Side-chain requirements of a nanobody against an Acidithiobacillus hydrogenase expression/formation protein

A surface that mixes charged, polar and nonpolar groups poses a double problem: a binder must cover the nonpolar ones while replacing the hydrogen bonds that the others lose when water is displaced. The site examined here, on a hydrogenase expression/formation protein from Acidithiobacillus, was a largely helical surface of this kind, and the binder was a nanobody of 116 residues. All structures and binding outcomes were predicted by computer, not measured.

Target sequence: MNMDVSTLRSLHLRRLVEYHGFSCVTQETIDAFANNGTVVLFFAGDPARYPEANDVAVILPELAATFSGRFRIAVVAAGAEKSLQARYGVTVWPTLVFLQQGIKLGAISRMRDWGEYLREIALLLEHEPASISPAAEVMT

Starting nanobody: QVQLQESGGGLVQAGGSLRLSCVASGRPVSDASMVWFRQAPGKERKFVAAIGQASILYAESVKGRFTISRDNAKNTVHLQMNSLKPEDTAVYYCHSQYYDDPNDYWGKGTQVTVSS

Co-folded model of the target and the binder:
């Protein structure tokens, strides 16, 4: 049984769930997903308004593979975005929010260069304080 | 329904250039995110470059040397590869993800060999 893909606003987002095995989280499922381990929440917004969201969707499986299962990924369902964006302080789309045991480690907003993704994700996964890292823009 | 055919591979000396083409049939390349991947013998397929709806992205190892582009009139995506290195030796694959089609499409690949 597939997820209700009407809660995902583009086929690029649907491919993440259906082909790449990423979760799709709602208000009802977010805590079960986010409170265990290290996870990423993908706030795509409306890809018709924020076309970079589809571009992030294209490369996100490659980012996940680069980090070899260091985190699990979910796309935030369209119907859950307003409540969850307020909860996690998301004001720019697309945004990737990184959590560990339900605690926000940081966020990466907008489309980034590949090297920037690698450096910023590695820093977030190490939990280094922003004061000792030159890549501090992701803290919110 | 959609078919992708890569061409332009071959043998080239290090420091040289090649231009790969991926010709699509059935659907316009302007309606898709288009991606180049490459696979060296015995290695996993790796991302090289993507041209999407709003952005172009390059793997760090090729940034500044490779350029991805679309030619919508010829329904073709190109990968201009300059300053080639032996490490660029691989089969290069074109991949498409259409905004209105749930299927992904792959070409059969074109071999690039860079001699030292």
């Amino acid at each position: 049984m597939n997820m209700d893909v009407s809660t995902l606003r583009s086929l690029h987002l649907r491919r993440l769930v259906e082909y790449h095995g990423f979760s799709c989280v709602t208000q009802e499922t977010i805590d079960a997903f986010a409170n265990n381990g290290t996870v990423v929440l993908f706030f795509a917004g409306d890809p018709a308004r924020y076309p970079e969201a589809n571009d992030v969707a294209v490369i996100l499986p490659e980012l996940a593979a680069t980090f070899s299962g260091r985190f699990r990924i979910a796309v935030v369902a369209a119907g859950a975005e307003k409540s969850l964006q307020a909860r996690y302080g998301v004001t720019v789309w697309p945004t990737l929010v990184f959590l560990q045991q339900g605690i926000k480690l940081g966020a990466i907003s907008r489309m980034r260069d590949w090297g920037e993704y690698l450096r910023e994700i590695a820093l977030l996964l190490e939990h280094e304080p922003a004061s000792i890292s030159p890549a501090a823009e992701v803290m919110t | 329904q959609v078919q992708l055919q890569e061409s332009g591979g071959g043998l080239v000396q290090a420091g040289g250039s090649l231009r790969l083409s991926c010709v699509a049939s059935g659907r316009p390349v302007s309606d898709a995110s288009m991606v180049w991947f490459r696979q060296a013998p015995g290695k996993e397929r790796k991302f090289v470059a993507a041209i999407g709806q709003a952005s172009i992205l390059y793997a760090e190892s090729v940034k500044g040397r490779f350029t991805i582009s679309r030619d919508n009139a010829k329904n073709t995506v190109h990968l201009q590869m300059n300053s080639l290195k032996p490490e660029d030796t691989a089969v290069y694959y074109c991949h498409s993800q259409y905004y209105d089609d749930p299927n992904d499409y792959w070409g059969k690949g074109t071999q690039v060999t860079v001699s030292s």

Residues are numbered sequentially along each chain, not by an antibody scheme. In the starting model, the binder's CDR2 lay against the target from P51 to D55 and reached I59, M111, D113 and W114. CDR3 met target H12, R15 and N54, while CDR1 also engaged H12. From the framework, F37 and F47 together covered target I59, E62 and W114, and K63 formed a salt bridge with target D113. Each set of swaps was made in the best binder so far, called the working design, and judged against it.

Design 1. The first swaps were S33L+G52K+A59G+P102R. Binder S33 had donated or accepted a hydrogen bond at target H12, while G52 grazed target D55, A59 grazed W114, and P102 lay loosely by L11, R15 and Y19. Applied to the starting nanobody, the swaps yielded a far looser predicted binder and were discarded. The variant could not be placed reliably on the target, and no single swap could be blamed.

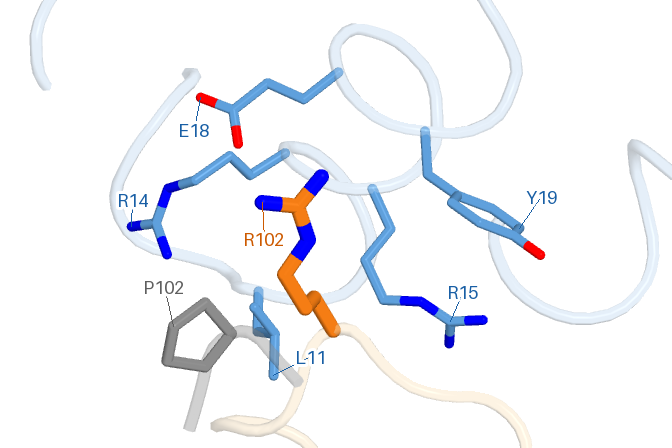
P102R beside target L11, R14, R15, E18 and Y19, with the old side chain in gray, the new one in orange and the target's residues in blue. Dashes in these pictures mark polar contacts in a single prediction; a bond that most other predictions lack is treated as absent in the text.

Design 2. P102T alone was evaluated next, replacing the CDR3 proline that skimmed target L11, R15 and Y19. The result was predicted to bind more loosely than the working design, so proline stayed. Threonine did settle against L11, and the contacts therefore do not explain the loss. Possibly the proline ring, by restricting the backbone, helped to hold the loop in shape.

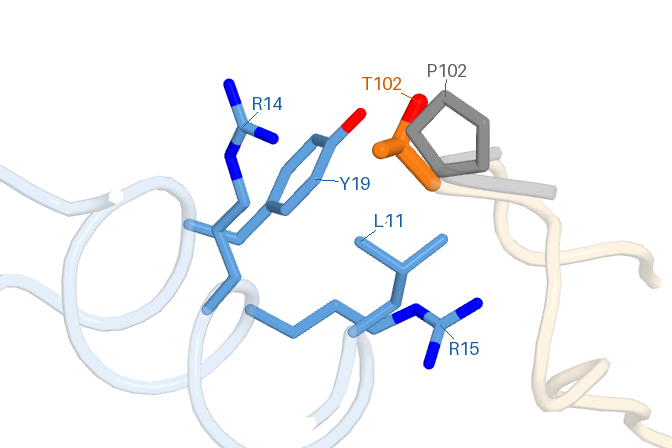
P102T with target L11, R14, R15 and Y19.

Design 3. A54G+S55D+Y99K+D104E altered both CDR2 and CDR3. Binder A54 had rested on target P51 and E52, and both it and S55 had hydrogen-bonded to target D55. Y99 had lain against target H12 and N54, and D104 had brushed R15 and Y19. In the prediction, this variant performed far worse than the working design and was dropped. No dependable pose emerged. A carboxylate at binder position 55 would plausibly repel the target's D55, although that swap was never tested alone.

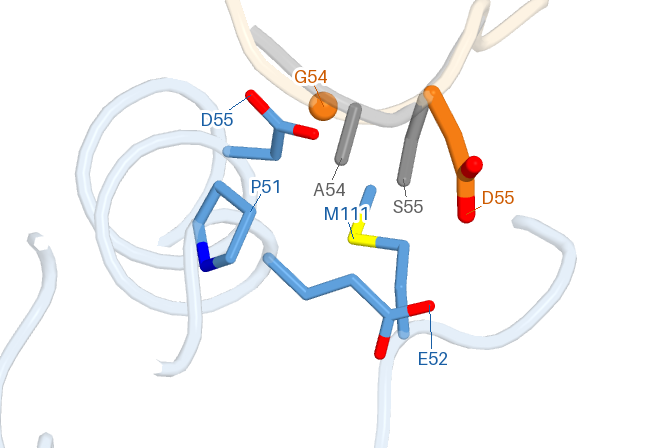
S55D and A54G, overlaid on the earlier design's pose, with target P51, E52, D55 and M111.

Design 4. S33R put arginine in place of the CDR1 serine that hydrogen-bonded to target H12. Modelling suggested that the swap greatly loosened binding, and serine was retained. The position of the bound variant was uncertain, but a long, charged side chain probably could not be accommodated where a small hydroxyl group had met the histidine.

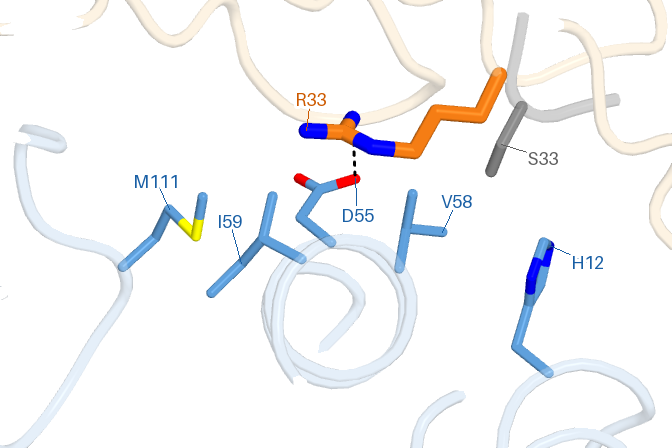
S33R with target H12, D55, V58, I59 and M111.

Design 5. L57I exchanged one isomer for another at a CDR2 position that touched target I59, M111, D113 and W114. The computed verdict was a probable improvement, and the variant became the working design. Isoleucine still lay against I59, M111 and W114 but no longer against D113. Branching nearer the backbone may have suited this nonpolar patch while keeping hydrocarbon away from a carboxylate.

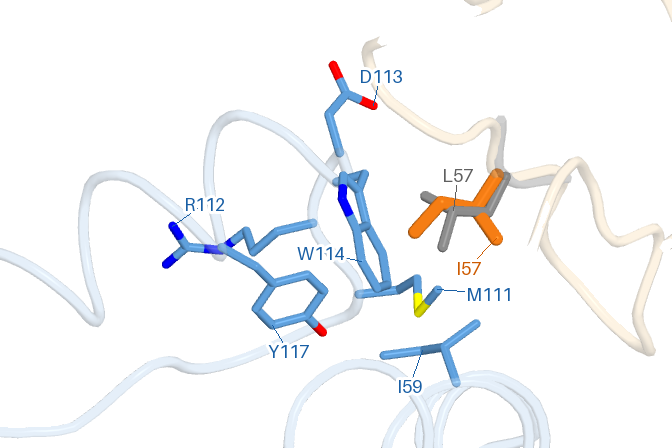
L57I with target I59, M111, R112, D113, W114 and Y117.

Design 6. Y58N+Y98N+Y99S+D101P replaced three tyrosines and an aspartate. Binder Y58 had only skimmed target W114, Y99 had covered target H12 and N54, and the backbones of Y98 and D101 had hydrogen-bonded to target R15. The change sharply decreased predicted affinity and was not kept. Without a trustworthy pose the cause remained open, and either lost aromatic surface or a proline distorting the backbone near R15 could have contributed.

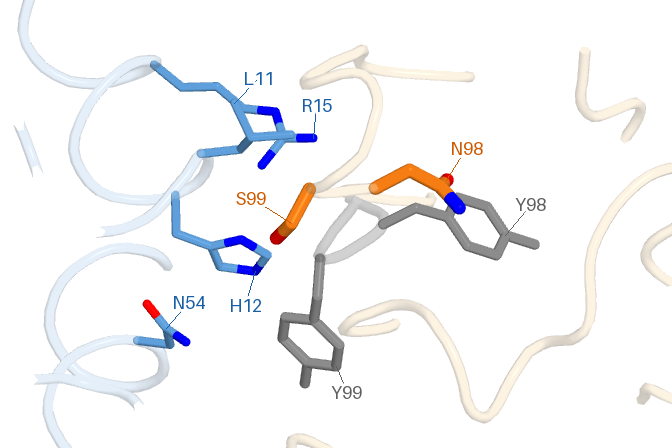
Y99S and Y98N, overlaid on the earlier design's pose, with target L11, H12, R15 and N54.

Design 7. I57L+Y98L+Y99R+N103F restored leucine beside target I59, M111 and W114 and rewrote part of CDR3. There, Y98 and N103 had bonded to target R15 through their backbones, and Y99 had rested on target H12 and N54. These swaps yielded a binder expected to be far looser, leaving the working design unchanged. The model gave no reliable placement. This was the third heavy loss to include a swap of Y99, which suggested a role for that tyrosine without isolating it.

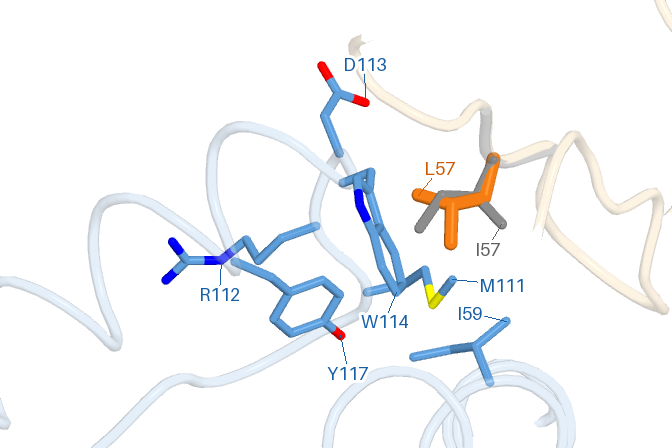
I57L with target I59, M111, R112, D113, W114 and Y117.

Design 8. The next set evaluated was A54V+Q97L+N103L+D104E. Binder A54 had contacted target P51, E52 and D55. The other three had gathered around target R15, with Q97 leaning on it, N103 offering a backbone hydrogen bond and D104 scarcely reaching it. The resulting binder was predicted to be tighter and became the working design, carrying these swaps along with L57I. V54 preserved the alanine's contacts, L97 touched target V58 as well as R15, and E104 lay along R15 and Y19. L103 lost its bond to R15, but the backbone of binder P102 gained one. Fuller nonpolar contact and a closer fit around the arginine probably helped, though the credit belongs to the set as a whole.

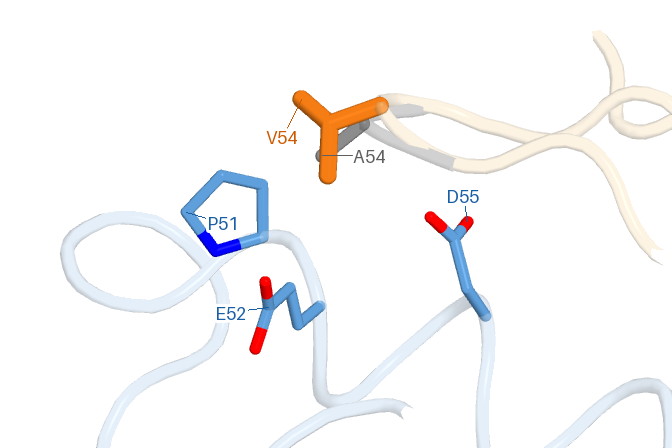
A54V with target P51, E52 and D55.

Design 9. L97F enlarged the newly introduced leucine, which sat against target R15 and V58. The modelled complex suggested looser binding, so leucine remained. Phenylalanine kept those neighbours and also reached target H12, but the backbone bond from binder P102 to R15 disappeared. The rigid ring may have crowded this region, adding contact at the expense of the loop's fit.

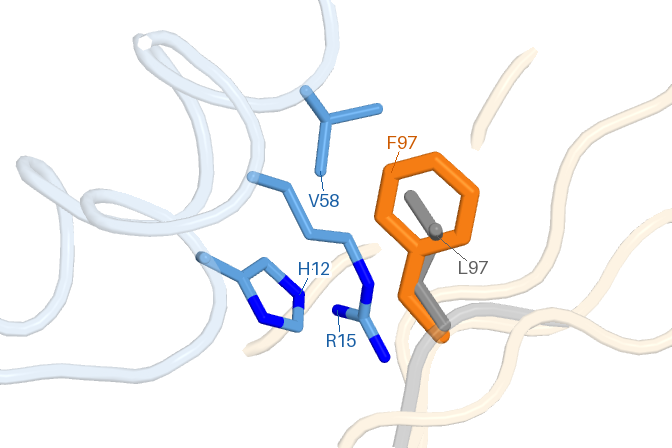
L97F with target H12, R15 and V58.

Design 10. S33V placed a small nonpolar residue where serine both touched and hydrogen-bonded to target H12. The prediction was a probable impairment, and a large one, so the swap was rejected. Valine lay against target V58 and gave up H12. Elsewhere, binder I57 gained contact with target D113 and Y117, and Y99 formed a backbone-to-backbone bond with target L11, hinting at a shifted binder. Since valine fared badly just as arginine had, the position probably depended on serine's hydroxyl as well as its small size.

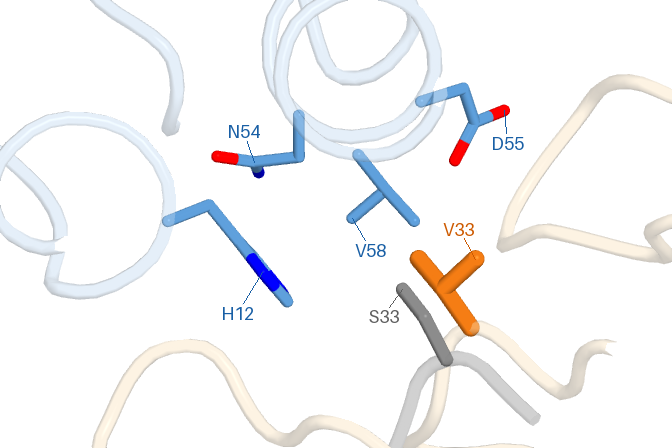
S33V with target H12, N54, D55 and V58.

Design 11. S33I+I57L+D101E+L103T involved all three CDRs. Binder S33 had bonded to target H12, and I57 now rested on target I59 and M111. The backbone of D101 had bonded to target R15, which L103 merely grazed. The change greatly decreased computed affinity and was set aside. No credible pose was obtained. Losing the serine might have been enough, given the single swaps at that position, but the other changes could not be cleared.

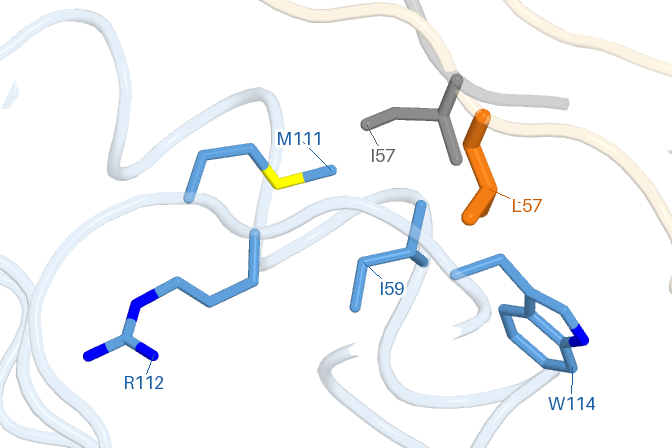
I57L with target I59, M111, R112 and W114.

Design 12. D100E lengthened a CDR3 aspartate that made only glancing contact with target L11. It yielded a binder predicted to be about equivalent to the working design, and was not adopted. Glutamate touched L11 just as lightly, which suggested that this side chain lay at the margin of the interface.

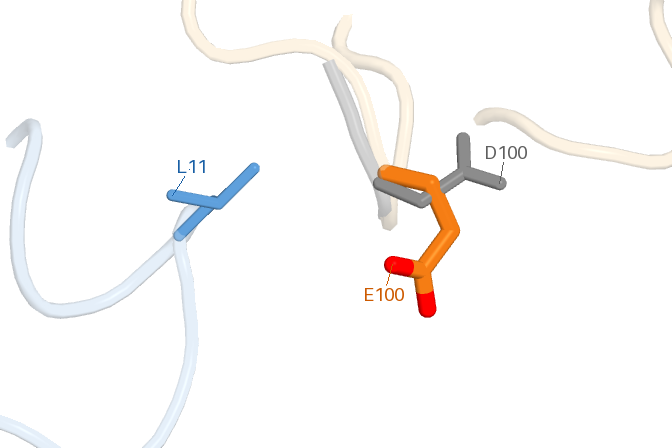
D100E with target L11.

Design 13. S33E+L97Y+Y98Q+P102I was evaluated next. Binder S33 had bonded to target H12, L97 had contacted R15 and V58, and P102 had rested on L11, while the backbones of Y98 and P102 held R15. The resulting binder was modelled as far looser than the working design and was discarded. Contacts were nevertheless plentiful: Y97 added target H12, I102 spread across L11, R14, R15 and Y19, and the backbone bonds to R15 survived. E33, however, touched H12 without a hydrogen bond and brought its negative charge close to target D55. That lost bond and the repulsion were likely causes, perhaps compounded by a ring at 97 and the removal of proline at 102.

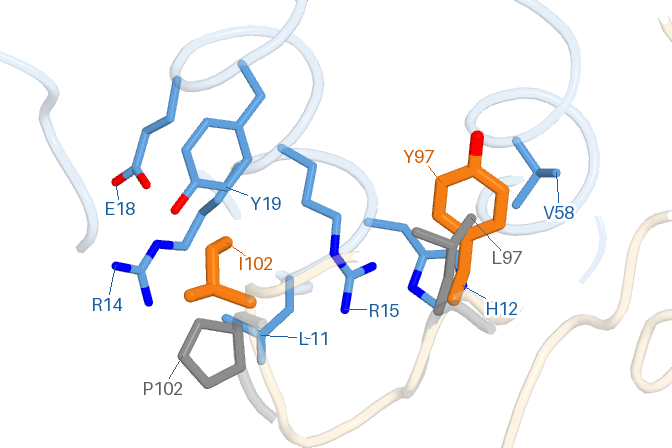
P102I and L97Y with target L11, H12, R14, R15, E18, Y19 and V58.

Design 14. D100A removed the carboxylate from the binder residue that skirted target L11. In predicted binding, the variant performed on par with the working design, which was retained. Alanine likewise only brushed L11. Taken with D100E, this implied that neither charge nor length mattered much here.

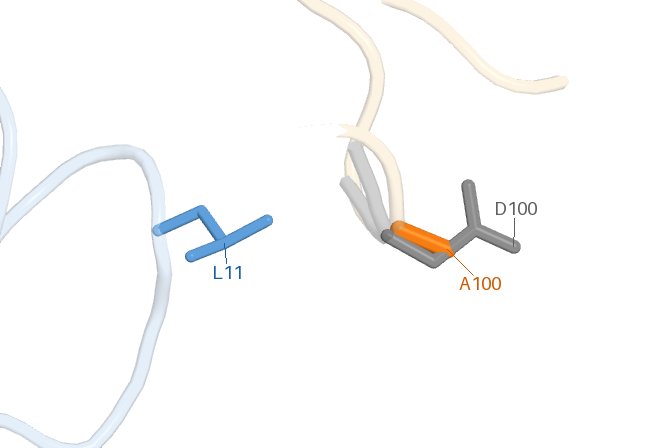
D100A with target L11.

Design 15. D101Y introduced an aromatic ring at a residue whose backbone hydrogen-bonded to target R15. The modelled complex suggested essentially unchanged binding, and aspartate was kept. Tyrosine preserved the bond, probably because it did not involve the side chain. Binder E60 gained a hydrogen bond to the backbone of target G115, and E104 gained a salt bridge with R15, but these brought no evident net benefit.

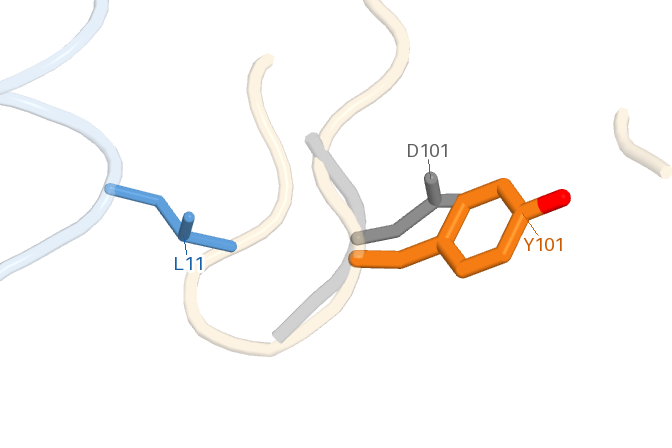
D101Y with target L11.

The best binder overall was design 8, which carried A54V+L57I+Q97L+N103L+D104E relative to the start. It was predicted to bind far better than the starting nanobody, and its interface was modelled with confidence.

Final sequence: QVQLQESGGGLVQAGGSLRLSCVASGRPVSDASMVWFRQAPGKERKFVAAIGQVSIIYAESVKGRFTISRDNAKNTVHLQMNSLKPEDTAVYYCHSLYYDDPLEYWGKGTQVTVSS

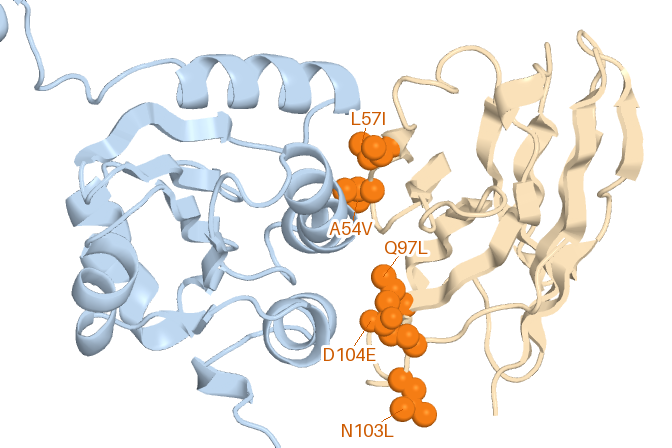
The whole final complex, with the target in pale blue, the binder in pale orange and the side chains that differ from the start as orange spheres.

The predictions favored a binder with serine at position 33, small and able to hydrogen-bond to target H12. In CDR2, the preferred arrangement had Q53, V54 and S55 hydrogen-bonding to target D55, largely through their backbones, with valine against P51 and E52. Isoleucine was favored over leucine at 57, facing target I59 and M111. Framework F37 and F47 supplied aromatic cover for target I59, E62 and W114, and K63 paired with target D113, although none of these was varied.

In CDR3, the predictions favored a loop that presented the backbones of residues 98, 101 and 102 to target R15. Proline was preferred to threonine at 102, and leucine to phenylalanine at 97. Y99 against target H12 and N54, and E104 against R15 and Y19, belonged to the best arrangement, but were changed only in combinations. Position 100 tolerated glutamate or alanine, and 101 tolerated tyrosine. The changes to avoid were, above all, replacing S33, then placing a ring at 97 or removing P102, and, less certainly, replacing Y99 or bringing an acidic side chain near target D55. Added contact did not improve predicted binding when it displaced the hydrogen bond to H12.